# A nanobody against Pseudopedobacter ferredoxin

The target is ferredoxin from Pseudopedobacter.

Target sequence: MIIVIDQAERKKELEIPEGINLSLMEFLKAADYDIEASCGGIALCATCHIAVLEKEEQIPEPKEIELSMLDVLPHSETNSRLACQIRLNDIPDGMVIRIIGN

Starting nanobody, numbered sequentially along the chain: QVQLQESGGGLVQAGGSLRLSCAASEHLDGELIDGWFRQAPGKEREFVAAIIVGDGSTYYADSVKGRFTISRDNAKRTQYLQMSSLKPEDTAVYYCAAYVRRDYGRRISFRTYWGQGTQVTVSS

A model of the two together, with the target as the first chain:
Amino acid sequence: MIIVIDQAERKKELEIPEGINLSLMEFLKAADYDIEASCGGIALCATCHIAVLEKEEQIPEPKEIELSMLDVLPHSETNSRLACQIRLNDIPDGMVIRIIGN
Amino acid sequence: QVQLQESGGGLVQAGGSLRLSCAASEHLDGELIDGWFRQAPGKEREFVAAIIVGDGSTYYADSVKGRFTISRDNAKRTQYLQMSSLKPEDTAVYYCAAYVRRDYGRRISFRTYWGQGTQVTVSS
Repeated sequence: MIIVIDQAERKKELEIPEGINLSLMEFLKAADYDIEASCGGIALCATCHIAVLEKEEQIPEPKEIELSMLDVLPHSETNSRLACQIRLNDIPDGMVIRIIGN
Repeated sequence: QVQLQESGGGLVQAGGSLRLSCAASEHLDGELIDGWFRQAPGKEREFVAAIIVGDGSTYYADSVKGRFTISRDNAKRTQYLQMSSLKPEDTAVYYCAAYVRRDYGRRISFRTYWGQGTQVTVSS
């Protein structure tokens, strides 16, 4: 289970489907969250910007290209991540995120 | 009950092509992700490909990237796996799957429907 807090502060528990290793961004979009995948492999947008509120230390650290993008985003914090860079298989049970978006 | 039915499997020489089909017996409300998996003798079932029903985005296992293409015809409730440049290592029973969203208010869950499987054998 991942716990998702949207931009309106609504909280939902999402079961992570087994066997499919999508990115968190694609999963959130498929679950009808307002998150866009406009990056297209170019780290130019912040539409998949999230904050990891719980269990951030249990997921792989961001790589340099992700850190460079986070450095130029408004509202970026030390717990900020790009959801397109997090794989579903790496998400620990009970992780809590907030969708920031743009 | 909804049934998924694969077709198109068979014997093919290395370097050849096959197209697998998977049809649903009726409409699946809340169908979110369609996928293909495969299982070779003595191995665990492994992910092959997925397509997001809403926007058509596709994802592939590294072992099949550039050789396999997943697609969907929404009007026919059918998904396809086009396999090209087949290798003996692709020999397996191929299963289609459908992940259907179940929304319980503050919780979103999934029900997974599986096909019965179709054998693909690639001879060297």

All structures and outcomes here are a model's predictions, not laboratory measurements.

## CDR3 and the target's strand and loop

The first variant combines Y99→F and G105→Y. Binder Y99 rests on target P17 and I20 and hydrogen-bonds to the E18 backbone, while G105 grazes target K12. Engagement likely fades relative to the starting design, which remains the baseline. No reliable pose emerges, so either the missing hydroxyl or the bulk replacing glycine could be responsible.

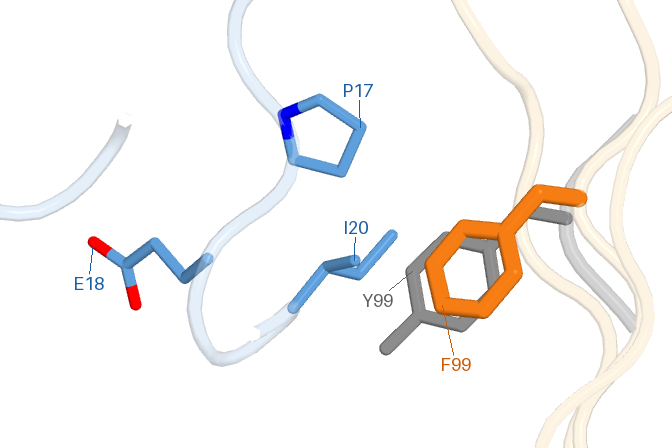
Y99→F near target P17, E18 and I20, with the old side chain gray, the new one orange and target residues blue. The close-ups each come from a single predicted structure, whose polar contacts are dashed; the text follows the consensus of the predictions, so the two can differ.

Next come R101→M and S109→T. Binder R101 pairs with target D32 but lies near the like-charged K12; S109 touches and hydrogen-bonds to target E15. This binder should bind more avidly than the baseline, and replaces it. M101 has no persistent partner, and T109 still leans on E15. Relieving repulsion from K12 may outweigh the lost polar bonds, though neither substitution is tested alone.

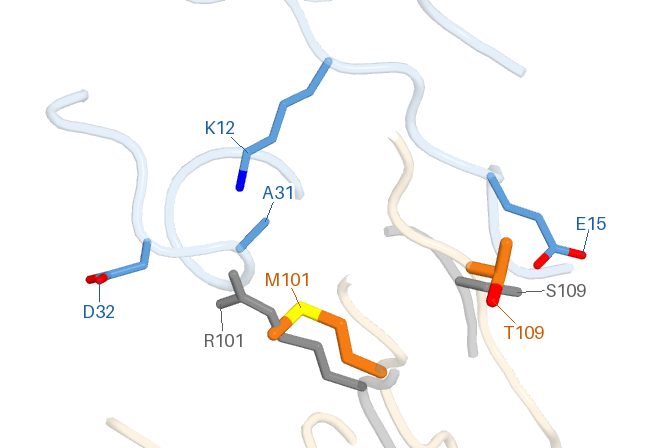
R101→M and S109→T with target K12, E15, A31 and D32.

Y99→I and I108→Y alter both the tyrosine on target P17 and I20 and an isoleucine that lies against target K12 and L14, pairing its backbone with E13 and E15. The combination likely disfavors complex formation strongly and is dropped. The model cannot place this binder reliably. A ring at 108 may crowd the strand pairing, but losing Y99 could suffice.

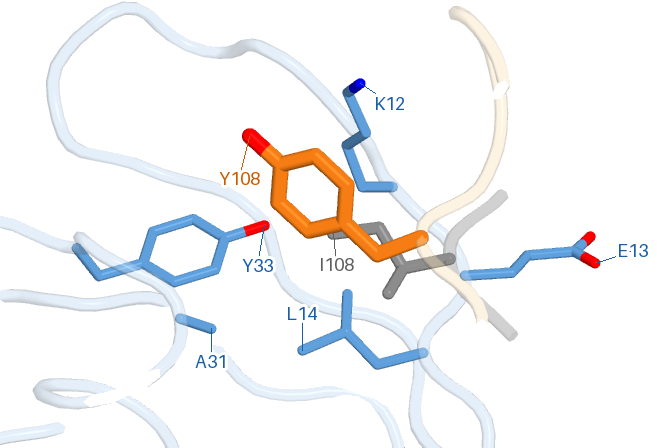
I108→Y among target K12, E13, L14, A31 and Y33.

D103→G and R106→K change a residue salt-bridged to target K12 and one whose backbone bonds to target E13. Engagement likely weakens, so the baseline stays. K106 keeps the backbone bond, but G103 offers K12 nothing, and binder I108 also loses touch with that lysine. The missing acid seems the likelier cause.

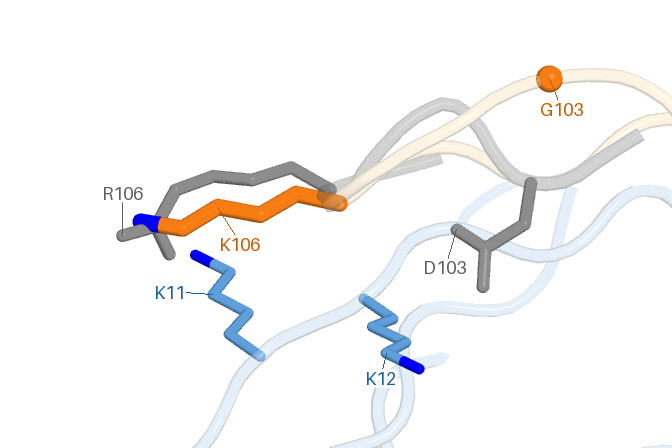
R106→K and D103→G beside target K11 and K12.

## CDR3 and the neighboring loops

In the variant with L32→A and R106→T, the original leucine sits on target A30 and the arginine pairs with E13 through its backbone. This binder should bind more avidly and becomes the baseline. A32 only brushes A30, T106 keeps the backbone bond, and binder M101 reaches target A31, although binder R107 loses a salt bridge to E13 and F110 loses packing on E15. Threonine suits extended strands and removes positive charge near target K11 and K12, which may help, but the two effects cannot be separated.

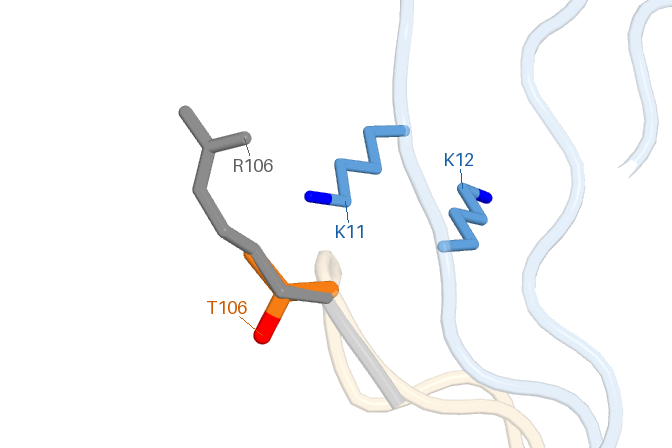
R106→T beside target K11 and K12.

Y99→V and G105→L return to the tyrosine over target P17 and I20 and the glycine beside K12. They likely disfavor complex formation sharply and are discarded. V99 still touches P17 and I20 but cannot bond to E18, and L105 merely skims K12. The binder shifts, breaking F110's backbone bond to target E15. Valine may be too small to seat the loop, or position 105 may need glycine's flexibility.

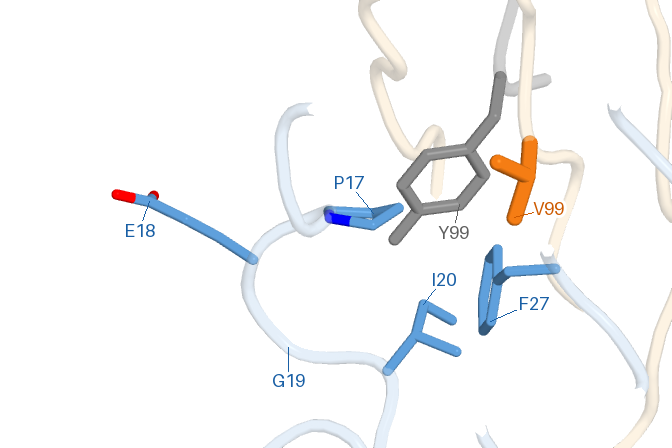
Y99→V with target P17, E18, G19, I20 and F27.

The next pair is S57→D and F110→D. Binder S57 hardly reaches target K29, whereas F110 covers target P17 and F27 and bonds to E15 through its backbone. Engagement likely falls steeply, leaving the baseline in place. D57 gains a salt bridge to K29, but D110 sits near the like-charged E15, the pose moves, and Y99 loses its E18 bond. Trading hydrophobic cover for repulsion probably costs more than the bridge returns.

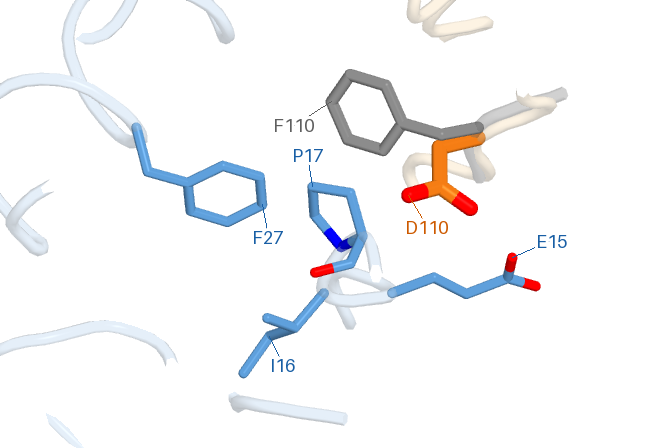
F110→D near target E15, I16, P17 and F27.

I52→A and Y99→E replace an isoleucine on target A30 and the tyrosine on P17 and I20. This binder should bind far less avidly than the baseline and is set aside. No dependable pose is found. A carboxylate plausibly suits that nonpolar patch poorly, especially beside target E18, and alanine may leave a gap at 52.

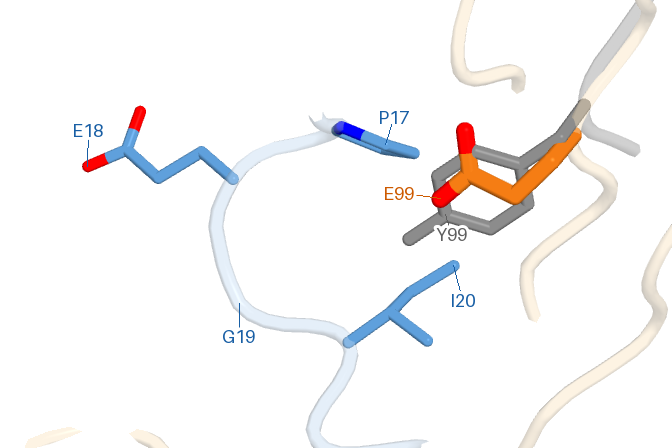
Y99→E near target P17, E18, G19 and I20.

With I33→V and Y99→H, the residues replaced contact target L22 and A30, and target P17, E18 and I20, respectively. The pair likely disfavors complex formation heavily and is not kept. V33 retains only L22 and H99 only I20. Binder F47 also leaves I20, though R107 regains its bridge to target E13. Both smaller side chains appear to thin the hydrophobic packing.

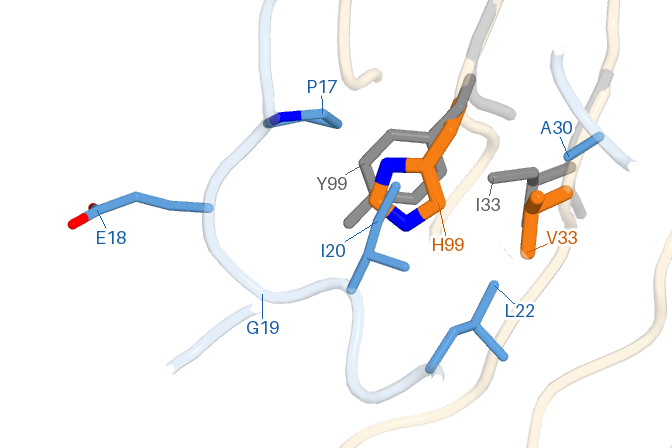
Y99→H and I33→V with target P17, E18, I20, L22 and A30.

T106→N and F110→L alter residues whose backbones bond to target E13 and E15, with F110 also covering P17 and F27. Engagement likely remains steady, and the baseline is retained. Both backbone bonds survive. L110 keeps P17 but gives up F27, while binder M101 picks up target F27 and A30, perhaps compensating for the missing ring.

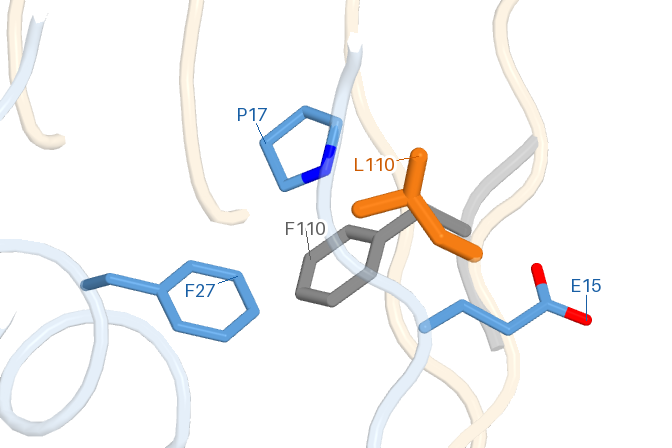
F110→L with target E15, P17 and F27.

## CDR2 and the target's helix

The next variant carries Y59→N and T112→E. Binder Y59 lies against target L22 and E26; T112 has no lasting contact. It should bind more avidly than the baseline, and both substitutions go forward. N59 keeps that packing and hydrogen-bonds to target E26 and R87, while E112 just grazes P17. Binder D55, I108 and T109 gain packing on target K29, A31 and E15, respectively, though the Y99–E18 and F110–E15 hydrogen bonds disappear. A compact amide, able to donate and accept, plausibly suits the neighboring acid and base.

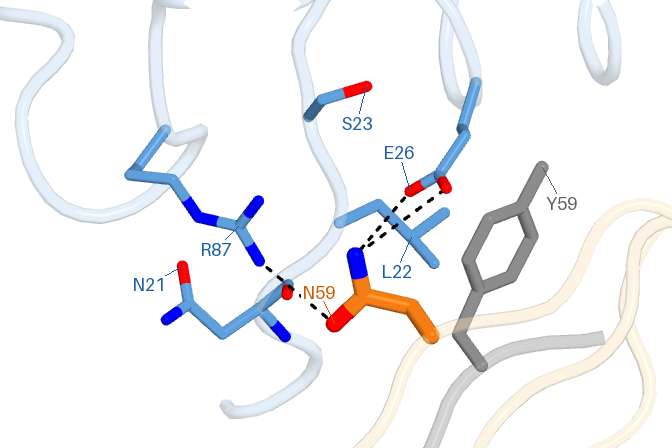
Y59→N among target N21, L22, S23, E26 and R87.

T58→A and N59→Y change a threonine that brushes target E26 and the asparagine bonded to E26 and R87. They likely disfavor complex formation, so the baseline holds. A58 makes no stable contact, and Y59 packs on L22 and E26 without either hydrogen bond. Binder F47, I52 and I108 also lose packing, suggesting a looser fit overall.

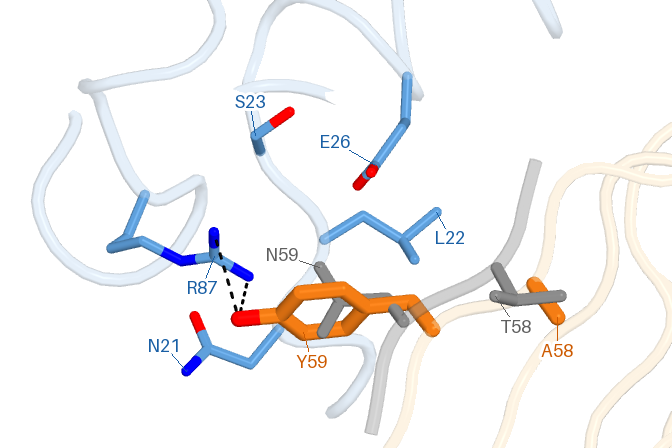
N59→Y and T58→A near target L22, S23, E26 and R87.

G54→S, at a binder position with no regular partner, is then paired with N59→Y, again replacing the link to target E26 and R87. Engagement likely fades, and neither is kept. S54 skims target K29, and Y59 bonds to R87 but not E26. Binder D55, I108 and F110 lose packing on target K29, A31 and A30, as though the ring displaces the binder along the helix.

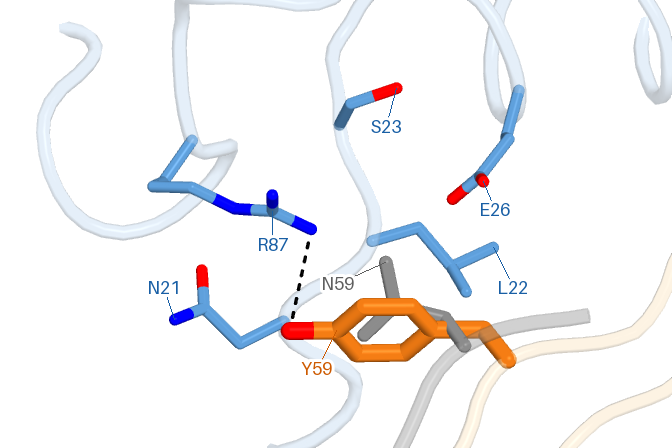
N59→Y with target N21, L22, E26 and R87.

I52→L and S57→G alter an isoleucine spanning target L22, E26, K29 and A30, and a serine now without steady contact. This binder should bind about as avidly as the baseline, which stays. L52 keeps only E26 and K29, G57 has no partner, and binder D55 comes off K29. The contacts do not explain why these losses cost so little.

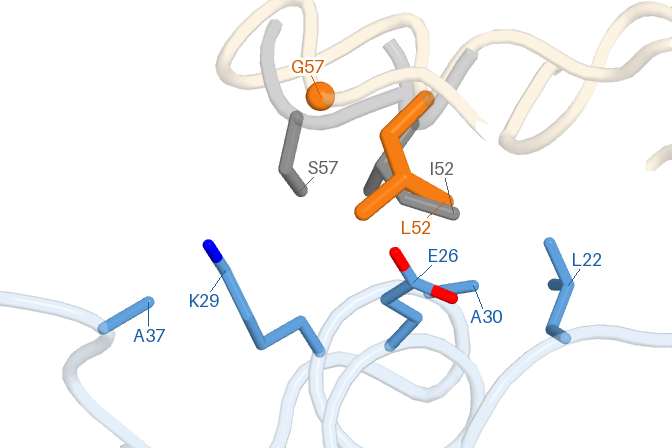
I52→L and S57→G near target L22, E26, K29 and A30.

D29→E changes a CDR1 residue with no steady target contact, while N59→Y replaces the amide held by target E26 and R87. Together they likely disfavor complex formation and are dropped. E29 stays unengaged. Y59 packs broadly and bonds to R87 and the target N21 backbone, yet the E26 bond and binder D55's packing on K29 are gone. Broader contact need not mean a better fit.

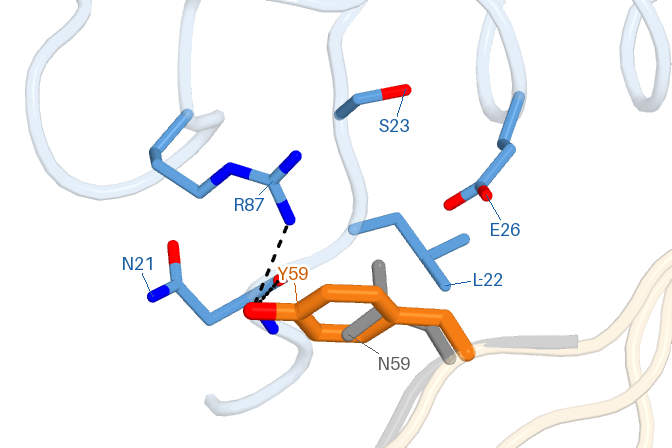
N59→Y beside target N21, L22, E26 and R87.

E31→L, at another unengaged CDR1 position, accompanies N59→Y at the residue bonded to target E26 and R87. Engagement likely weakens, and the baseline stands. L31 finds no partner and Y59 makes neither bond. Binder R107 gains contact with target E13, but I52, D55 and I108 lose packing. Every return to tyrosine fares worse and lacks the E26 bond, whatever accompanies it, which points to asparagine as the better fit.

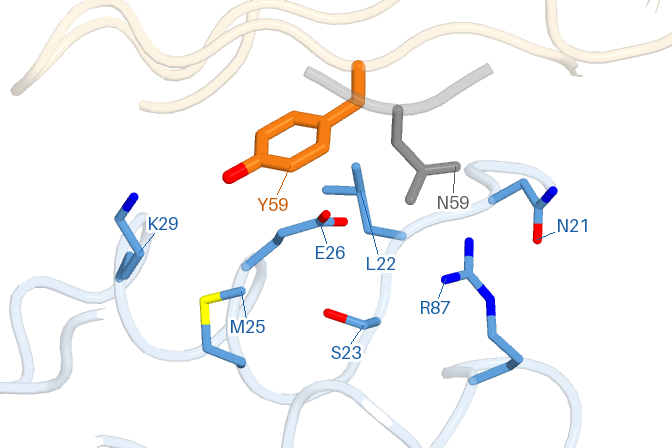
N59→Y with target L22, M25, E26, K29 and R87.

## What the target wants

The best design carries L32→A, Y59→N, R101→M, R106→T, S109→T and T112→E. It is predicted to bind far better than the start, with a confidently modelled interface.

Final sequence: QVQLQESGGGLVQAGGSLRLSCAASEHLDGEAIDGWFRQAPGKEREFVAAIIVGDGSTNYADSVKGRFTISRDNAKRTQYLQMSSLKPEDTAVYYCAAYVMRDYGTRITFREYWGQGTQVTVSS

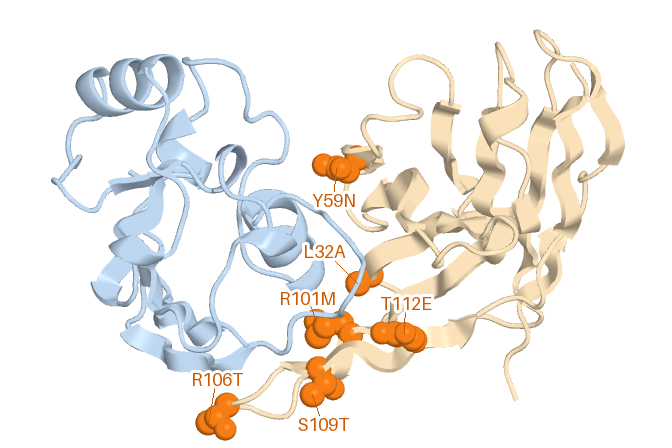
The whole final complex, with the target pale blue, the binder pale orange and the side chains that differ from the start as orange spheres.

The predictions favor a CDR3 that pairs its backbone with target E13 and E15 through positions 106 and 108, and offers an acid at 103 to target K12. Around them they favor hydrophobic cover: binder I108 on L14 and A31, phenylalanine or leucine at 110 on P17, I33 and an aliphatic residue at 52 against the helix, and framework F37 and F47 on I20. Binder Y99, over P17 and I20, is best kept, since every variant replacing it fares worse, although none changes it alone. At 59, the preference is for a small amide that reaches both target E26 and R87.

The predictions argue against acids at 99 or 110 and a return to tyrosine at 59. More tentatively, they discourage bulk at 105, a ring at 108, and positive charge at 101 or 106 near the target's lysines.